Biochemist: The target is a bacterial recombinase, possibly just one domain of it, with this sequence: MAKKPNKATKELYKKAVNFGCVVCKLHMGVYTEPCIHHLTGAGMGKKSDKIIPLCHTHHQGIEGIHHIGTKKWEKKFGSQSDLAQYFLAQD

The starting nanobody, numbered sequentially along its chain, is: QVQLVESGGGSVQAGGSLRLSCAASGSIARFLYVGWFRQAPGKEREGVAALNLVGRSTYYADSVKGRFTVSLDNAKNTVYLQMNSLKPEDTALYYCAAVRGKTPRPDDPSEYEYWGQGTQVTVSA

The two are predicted to dock like this:
């Protein structure tokens, strides 16, 4: 049974949909419908609830973080934490 | 709105060092690029250094390579320009500038959206 999202989570998801894929926006200047990608902190204690919006191509598709692997992906598009910080800082 | 404020300018003798700061009224993390520009009297504004805040790549003009370093301190919400081995020809009004939404040509002032008021750097012989 899925946990009911609170007001802050609903607003964050609306912000993500409005922003579009962060990679498409920053590298190509276009809006592409996103999915929500959740970051995980490694070796530092509690997991981060930070997110970035990524389209299918950059999430699970041919250029996706879950397809080409985190290290190669971040070298090409920027670190997940930098992208999350950038996305969250937008109005 | 967003405001950028430079600080750290001043007068030094040739061979000296200064560190300029660029602070934003909101989070500096909202920008994609921060660039440093300078303008000497009677000259056009020129790009000096720039930092991609997401990819961490840097740009330096040939005239400052090896002497100037741009960096980000997220905790202090500040981008720095460390200027070493200063020369009299580095004398100028120094500006920080920023872009939110797309990659600029890093040395092209027309591609930056937000500008500070500038801080004076004077290098005496």
């Amino acid at each position: 049974m899925a946990k009911k999202p609170n007001k802050a989570t609903k607003e964050l998801y609306k912000k993500a949909v409005n922003f579009g894929c962060v990679v498409c926006k920053l590298h190509m200047g276009v809006y592409t419908e996103p999915c929500i990608h959740h970051l995980t902190g490694a070796g530092m204690g509690k997991k981060s609830d930070k997110i970035i919006p990524l389209c299918h191509t950059h999430h699970q598709g041919i250029e996706g973080i879950h397809h080409i692997g985190t290290k190669k992906w971040e070298k090409k598009f920027g670190s997940q934490s930098d992208l999350a910080q950038y996305f969250l800082a937008q109005d | 709105q967003v405001q950028l404020v430079e600080s750290g300018g001043g007068s030094v003798q040739a061979g000296g060092s200064l560190r300029l700061s660029c602070a934003a009224s909101g989070s500096i993390a909202r920008f994609l690029y921060v660039g440093w520009f300078r303008q000497a009297p009677g000259k056009e504004r020129e790009g000096v250094a720039a930092l991609n805040l997401v990819g961490r790549s840097t740009y330096y003009a040939d005239s400052v390579k090896g002497r100037f370093t741009v960096s980000l301190d997220n905790a202090k919400n500040t981008v720095y320009l460390q200027m070493n081995s200063l020369k009299p020809e580095d004398t100028a009004l120094y500006y920080c500038a920023a872009v939110r939404g797309k990659t600029p040509r890093p040395d092209d002032p027309s591609e930056y959206e937000y500008w500070g008021q500038g801080t004076q750097v004077t290098v005496s012989a």

Structural biologist: All the structures and binding effects we discuss come from prediction rather than measurement.

Biochemist: What happens in the first round, with the nanobody's Ser27 to Arg and Phe31 to Ala?

Structural biologist: In CDR1, Ser27 grazes target Ala89 and Phe31 grazes target Tyr86. The pair is predicted to be strongly deleterious, so the starting design remains our template. No reliable pose emerges. Phe31 may support the loop's shape, but either mutation could be responsible.

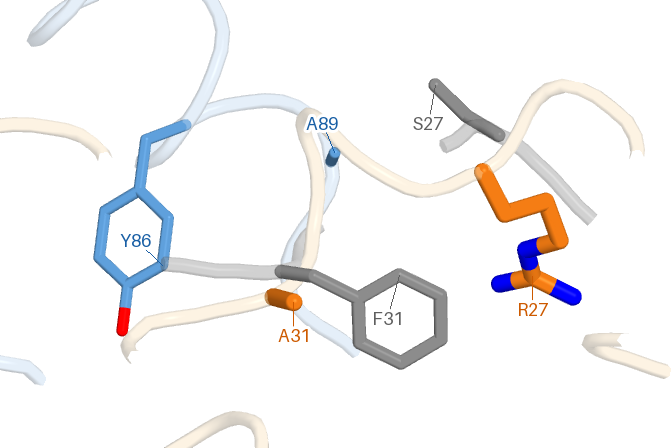
Ser27 to Arg and Phe31 to Ala near target Tyr86 and Ala89, with old side chains gray, new ones orange and target residues blue. In every panel, a dashed line is a polar contact in that particular model; the text follows the consensus of the predictions, so the two can differ.

Biochemist: What about Arg30 to Lys with Val54 to Leu?

Structural biologist: Arg30 rests on target Ala89, makes a backbone hydrogen bond to Gln90 and forms a salt bridge with Asp91. Val54, in CDR2, sits against target Leu83 and Tyr86. The variant scores below the template, and its placement is uncertain. Both mutations are conservative, so side-chain shape may matter here.

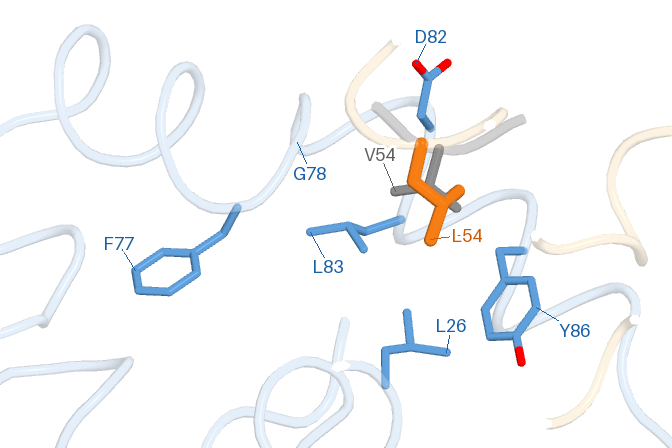
Val54 to Leu among target Leu26, Phe77, Leu83 and Tyr86.

Biochemist: And Ala29 to Tyr with Phe31 to Ala?

Structural biologist: Ala29, in CDR1, touches target Gln85, while Phe31 skims target Tyr86. This scores far below the template and has no dependable pose. Two large setbacks now share the loss of Phe31, which casts suspicion on it.

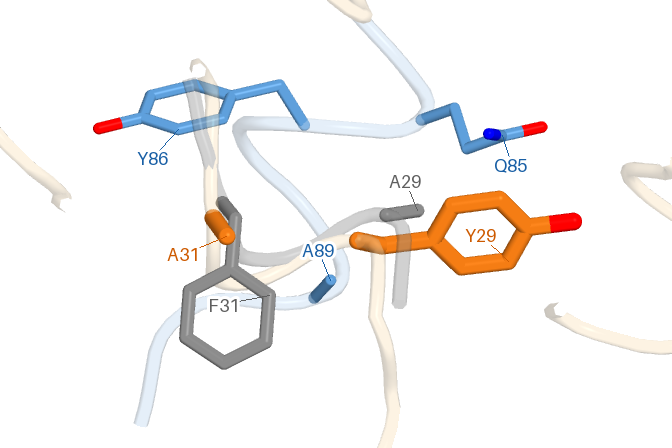
Ala29 to Tyr and Phe31 to Ala, laid onto the earlier pose beside target Gln85, Tyr86 and Ala89.

Biochemist: How do Leu32 to His and Lys102 to Ile fare?

Structural biologist: Leu32 lies against target Leu26, and Lys102, in CDR3, has no lasting contact. Together the mutations are predicted to be beneficial, and both enter the template. His32 stays on Leu26, while Ile102 reaches target His27, Met28 and Gly29. Replacing a flexible charge with a nonpolar side chain plausibly buries more surface, though His32 may contribute too. The nanobody's Arg100 loses its hydrogen bond to target Gln90.

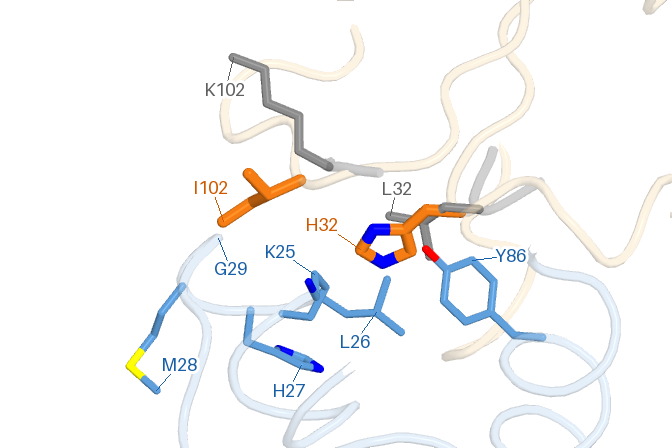
Lys102 to Ile and Leu32 to His beside target Leu26, His27, Met28 and Gly29.

Biochemist: What does Ala29 to Tyr do alongside Gly55 to Met?

Structural biologist: Ala29 contacts target Gln85, and Gly55, in CDR2, only brushes target Gly78. The combination scores above the template and replaces it. Tyr29 keeps the Gln85 contact, Met55 settles against target His27, Lys76 and Phe77, and Arg30's salt bridge to target Asp91 is present again. Methionine's flexible, nonpolar chain probably covers a patch that glycine leaves bare. Tyr29 is evidently tolerated here, which further implicates Phe31 to Ala in round three.

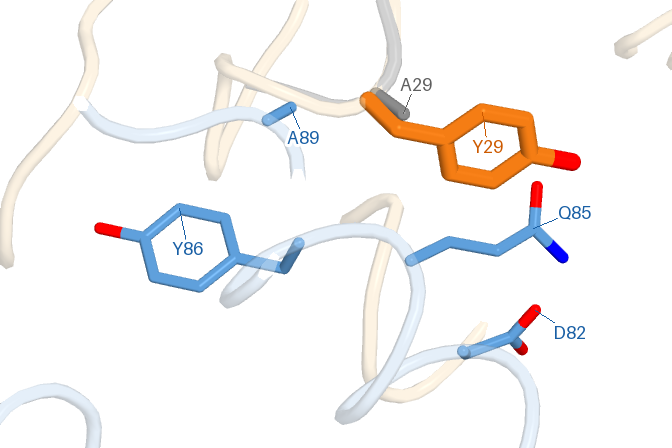
Ala29 to Tyr beside target Asp82, Gln85, Tyr86 and Ala89.

Biochemist: Then what of Tyr29 to Ser with Arg30 to Lys?

Structural biologist: Tyr29 leans on target Gln85, and Arg30 engages target Ala89, Gln90 and Asp91. The predicted effect is deleterious. Ser29 still touches Gln85, and Lys30 retains Ala89 and Gln90, but the Asp91 salt bridge disappears. Losing that bridge or the ring's surface could account for the drop.

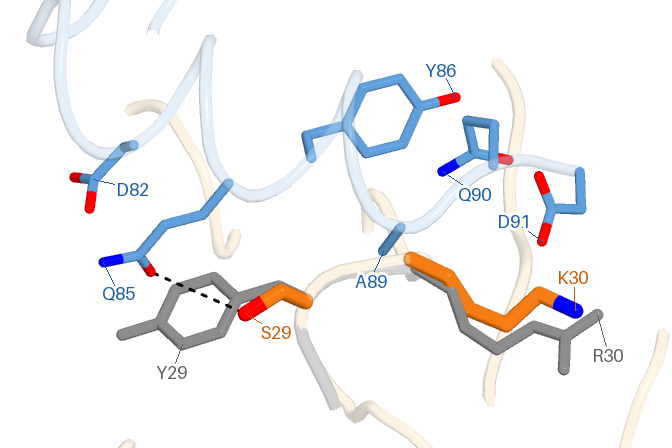
Tyr29 to Ser and Arg30 to Lys near target Gln85, Ala89, Gln90 and Asp91.

Biochemist: Suppose we take Tyr29 to Lys and Arg56 to His?

Structural biologist: Tyr29 lies on target Gln85, while Arg56, in CDR2, forms a salt bridge with target Asp82. This design scores below the template. Lys29 takes up a bridge to Asp82 and keeps Gln85, and His56 touches and hydrogen bonds to Asp82. However, Arg30 loses target Asp91 and Met55 loses target Lys76. Moving the positive charge seems to unsettle other contacts.

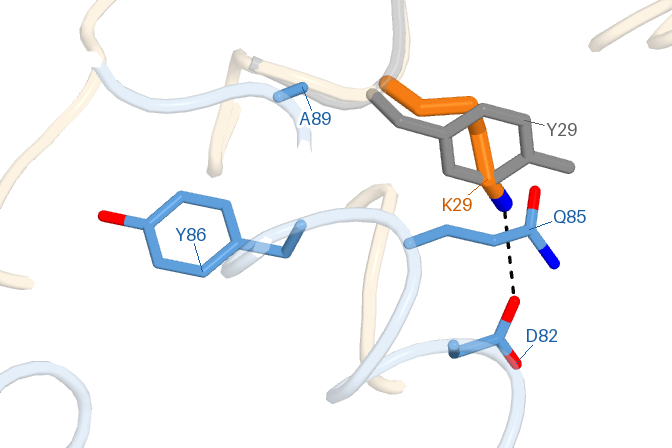
Tyr29 to Lys near target Asp82, Gln85 and Tyr86.

Biochemist: What comes of Leu53 to Tyr with Arg56 to Ser?

Structural biologist: Leu53, in CDR2, barely reaches target Asp82, the salt-bridge partner of Arg56. The pair is predicted to be highly deleterious, with no trustworthy pose. Serine cannot replace the charge, and tyrosine might crowd the loop.

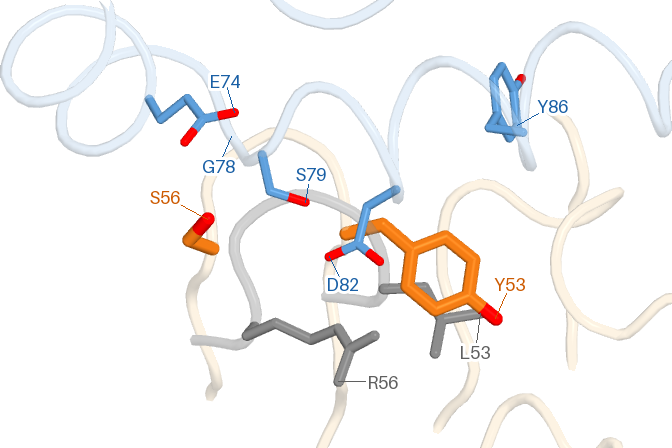
Leu53 to Tyr and Arg56 to Ser near target Gly78, Ser79 and Asp82.

Biochemist: And in CDR3, Val99 to Leu with Arg100 to Asn?

Structural biologist: Val99 has no persistent target contact, and Arg100 makes a backbone hydrogen bond to target Tyr86. These mutations are predicted to be beneficial, and both are carried forward. Leu99 still has no steady partner, but Asn100 rests on Tyr86 and hydrogen bonds to it and to target Gln90. The nanobody's Tyr29 now also lies against target Asp82 and Tyr86 and hydrogen bonds to Asp82. The short amide may let the loops seat more closely, although Leu99 could help indirectly.

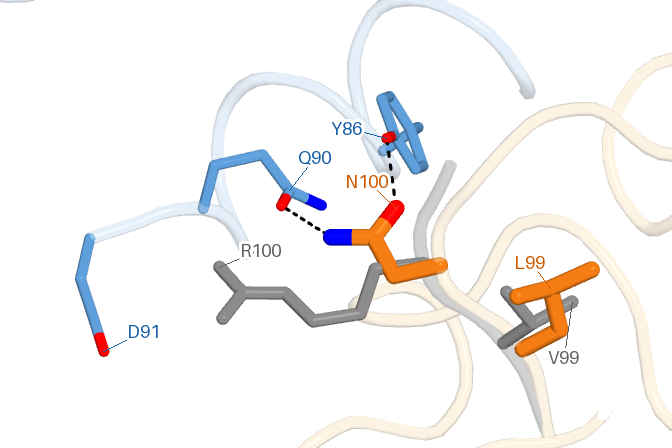
Arg100 to Asn and Val99 to Leu near target Tyr86, Gln90 and Asp91.

Biochemist: How about Leu53 to Thr and Glu111 to Lys?

Structural biologist: Leu53 grazes target Asp82, and Glu111, in CDR3, holds no steady contact. The result scores below the new template. Neither replacement gains a partner, and the backbone hydrogen bond that Tyr29 now makes to target Gln90 is lost. The effect is probably indirect, perhaps through loop shape.

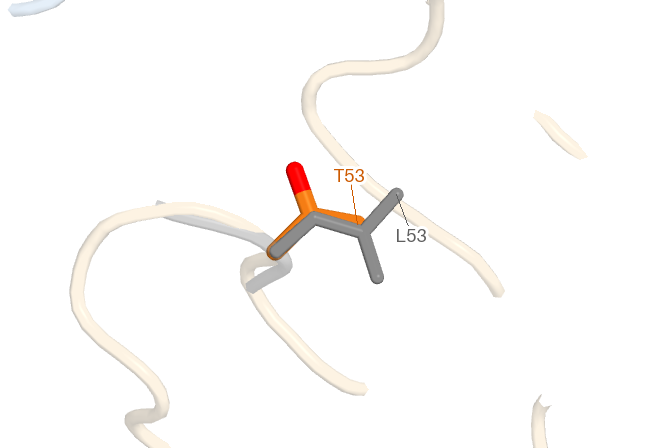
Leu53 to Thr, with no target residue close enough to draw.

Biochemist: What if Leu53 to Thr comes with Thr103 to Ser?

Structural biologist: Leu53 has only its marginal contact with target Asp82, and Thr103, in CDR3, has nothing consistent. This pairing is predicted to be deleterious. Both positions stay peripheral, and Ile102 even regains contact with target Gly29, so the contacts don't explain the decline. The mutation shared with the previous round hints that Leu53 has a supporting role.

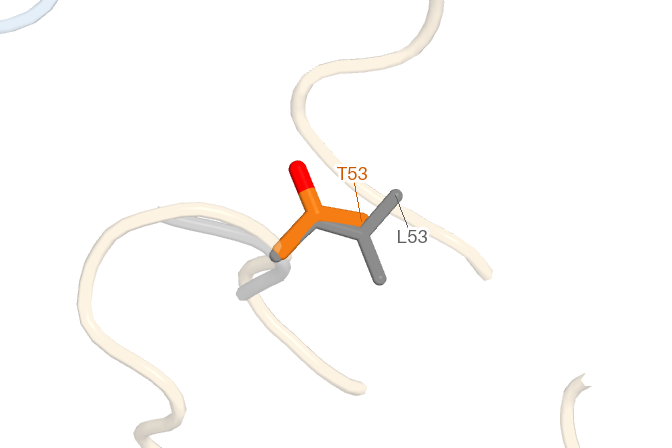
Leu53 to Thr, without any target residue near enough to show.

Biochemist: What follows from Tyr29 to Ala with Arg30 to Lys?

Structural biologist: Tyr29 spans target Asp82, Gln85 and Tyr86 and hydrogen bonds to Asp82 and Gln90. Arg30 by now keeps only its backbone bond to Gln90. The variant falls far below the template in score. Ala29 retains just Gln85, while Lys30 keeps Gln90 and adds a salt bridge to target Asp91. That bridge apparently cannot make up for the ring and its hydroxyl.

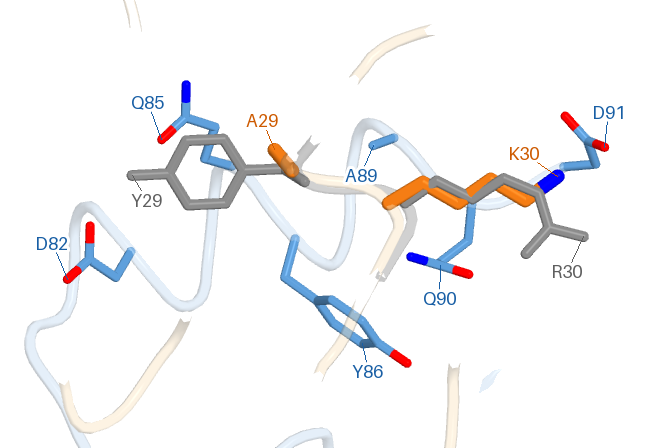
Tyr29 to Ala and Arg30 to Lys near target Asp82, Gln85, Tyr86, Gln90 and Asp91.

Biochemist: And Arg30 to Lys with Ile102 to Asn?

Structural biologist: Arg30 has its backbone bond to target Gln90, and Ile102 now nestles against target Leu26 and Met28. The change is predicted to be deleterious. Lys30 again keeps Gln90 and bridges to target Asp91, but Asn102 only skims target Leu26 and His27. A polar amide likely suits this greasy patch poorly, consistent with the gain when isoleucine replaces lysine in round four.

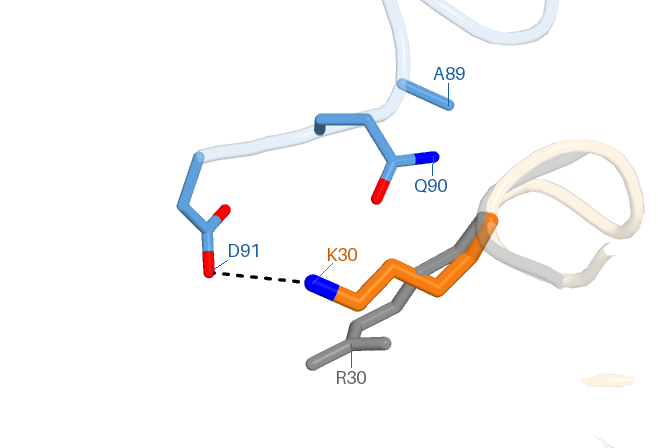
Arg30 to Lys beside target Ala89, Gln90 and Asp91.

Biochemist: Where do Tyr29 to Val and Asn100 to Met land?

Structural biologist: Both original residues touch target Tyr86 and bond to Gln90. Tyr29 also holds target Asp82 and Gln85, and Asn100 hydrogen bonds to Tyr86. The design scores far below the template, without a credible pose. Neither new side chain can supply comparable hydrogen bonds, which may be why.

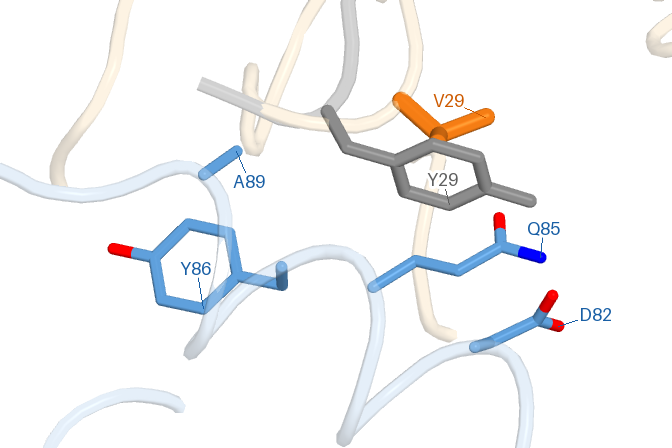
Tyr29 to Val near target Asp82, Gln85 and Tyr86.

Biochemist: What about Tyr29 to Leu with Arg30 to Tyr?

Structural biologist: Tyr29 covers target Asp82, Gln85 and Tyr86, and both residues make backbone bonds to target Gln90. The prediction is strongly deleterious, and the binding position is unresolved. Leucine lacks the hydroxyl, and a ring one position along presumably cannot stand in for Tyr29.

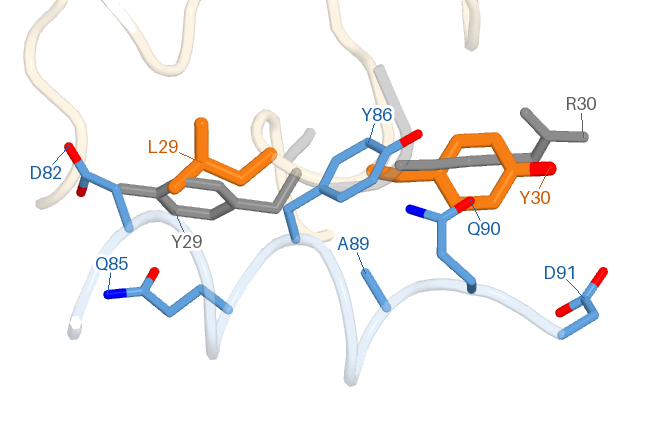
Tyr29 to Leu and Arg30 to Tyr near target Asp82, Tyr86, Gln90 and Asp91.

Biochemist: How does Tyr29 to Lys do with Arg56 to Asn?

Structural biologist: Tyr29 and Arg56 converge on target Asp82, and the tyrosine also engages target Gln85, Tyr86 and Gln90. This scores far below the template. Lys29 bridges to Asp82 and touches Gln85, and Asn56 hydrogen bonds to Asp82, but position 29 loses Tyr86 and Gln90. As in round seven, merely giving Asp82 a positive partner appears insufficient.

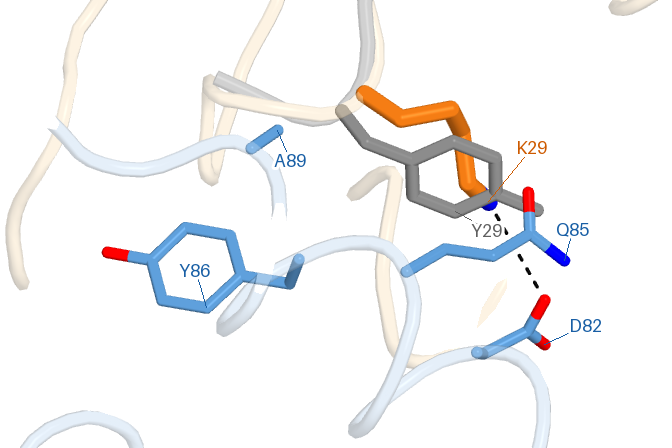
Tyr29 to Lys beside target Asp82, Gln85, Tyr86 and Ala89.

Biochemist: And Ser27 to Phe with Met55 to Asp?

Structural biologist: Ser27 brushes target Ala89, while Met55 lies across target His27, Lys76 and Phe77. The pair is predicted to be markedly deleterious, and no clear pose forms. Burying a short, charged side chain against Phe77 would probably be costly despite the nearby lysine, though the added bulk at position 27 may also hurt.

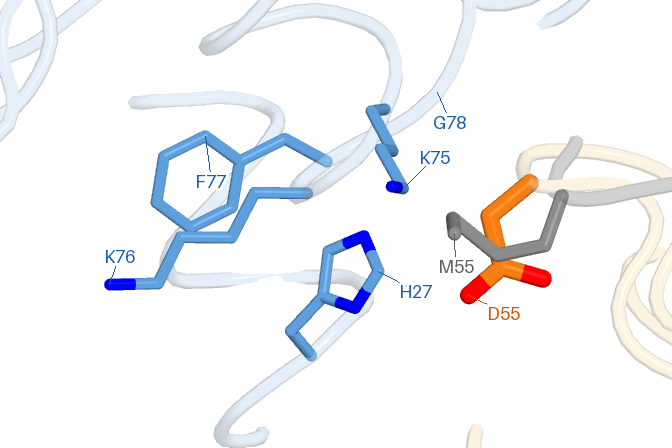
Met55 to Asp beside target His27, Lys76 and Phe77.

Biochemist: What happens with Leu53 to Asn and Val54 to Leu?

Structural biologist: Leu53 skims target Asp82, and Val54 now fits among target Leu26, Leu83 and Tyr86. The variant scores far below the template and cannot be placed reliably. Leucine may be too long for valine's niche, as round two also suggests, and asparagine may weaken the loop's support.

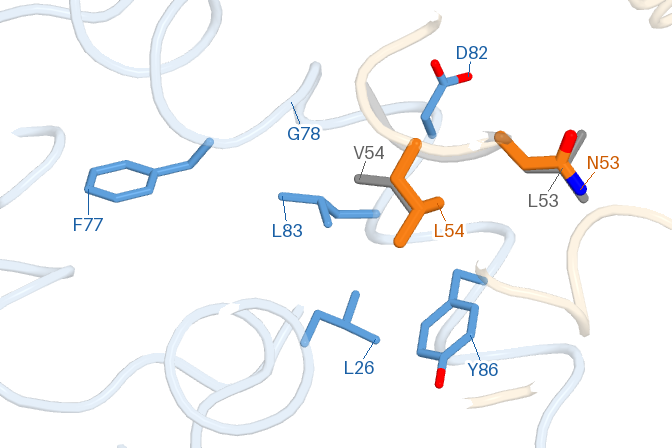
Val54 to Leu and Leu53 to Asn near target Leu26, Asp82, Leu83 and Tyr86.

Biochemist: And Ser27 to Gly with Phe31 to Ile?

Structural biologist: Ser27 lightly touches target Ala89, as Phe31 does target Tyr86. These are predicted to be severely deleterious, with no convincing pose. Such slight contacts don't explain it. Glycine's flexibility or the loss of the aromatic ring might disturb CDR1.

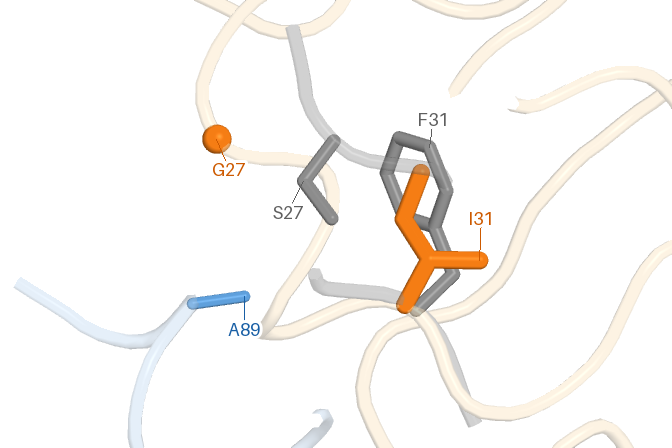
Phe31 to Ile and Ser27 to Gly, laid onto the earlier pose near target Ala89.

Biochemist: Which design comes out best overall?

Structural biologist: The template from round nine, which carries Ala29 to Tyr, Leu32 to His, Gly55 to Met, Val99 to Leu, Arg100 to Asn and Lys102 to Ile. It scores far above the start, though its predicted interface is only moderately confident.

Its sequence is: QVQLVESGGGSVQAGGSLRLSCAASGSIYRFHYVGWFRQAPGKEREGVAALNLVMRSTYYADSVKGRFTVSLDNAKNTVYLQMNSLKPEDTALYYCAALNGITPRPDDPSEYEYWGQGTQVTVSA

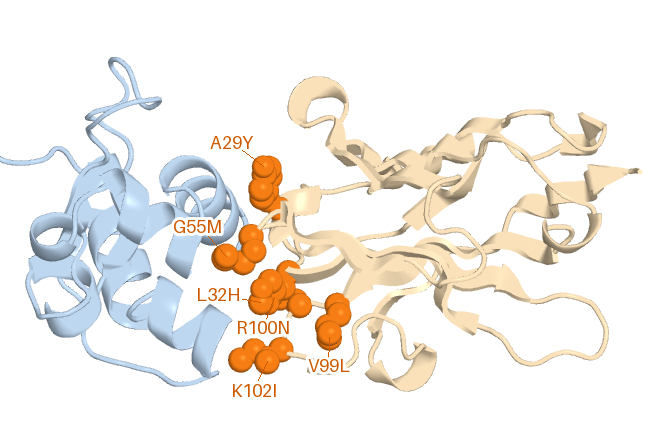
The whole final complex, with the target pale blue, the nanobody pale orange and side chains that differ from the start as orange spheres.

Biochemist: So what does this target want from a binder?

Structural biologist: Every mutation comes in a pair, so individual roles are inferences. Along the target helix bearing Asp82, Gln85 and Tyr86, the predictions favor tyrosine at nanobody position 29, offering both a broad ring and a hydrogen bond. They also favor Arg56 to pair with target Asp82, and a compact amide at 100 to bond with target Tyr86 and Gln90. Arg30 adds a backbone bond to Gln90.

The neighboring surface appears to prefer nonpolar side chains: compact Val54 among target Leu26, Leu83 and Tyr86, flexible Met55 across target His27, Lys76 and Phe77, and Ile102 on target Leu26 and Met28. The nanobody's His32 also rests on Leu26.

The predictions argue against charged or polar replacements at 55 and 102, a longer side chain at 54, and giving up Tyr29, Arg30 or Arg56, even when a new salt bridge appears. They also favor leaving Ser27, Phe31 and Leu53 alone, since these hardly touch the target yet every variant that alters them scores lower.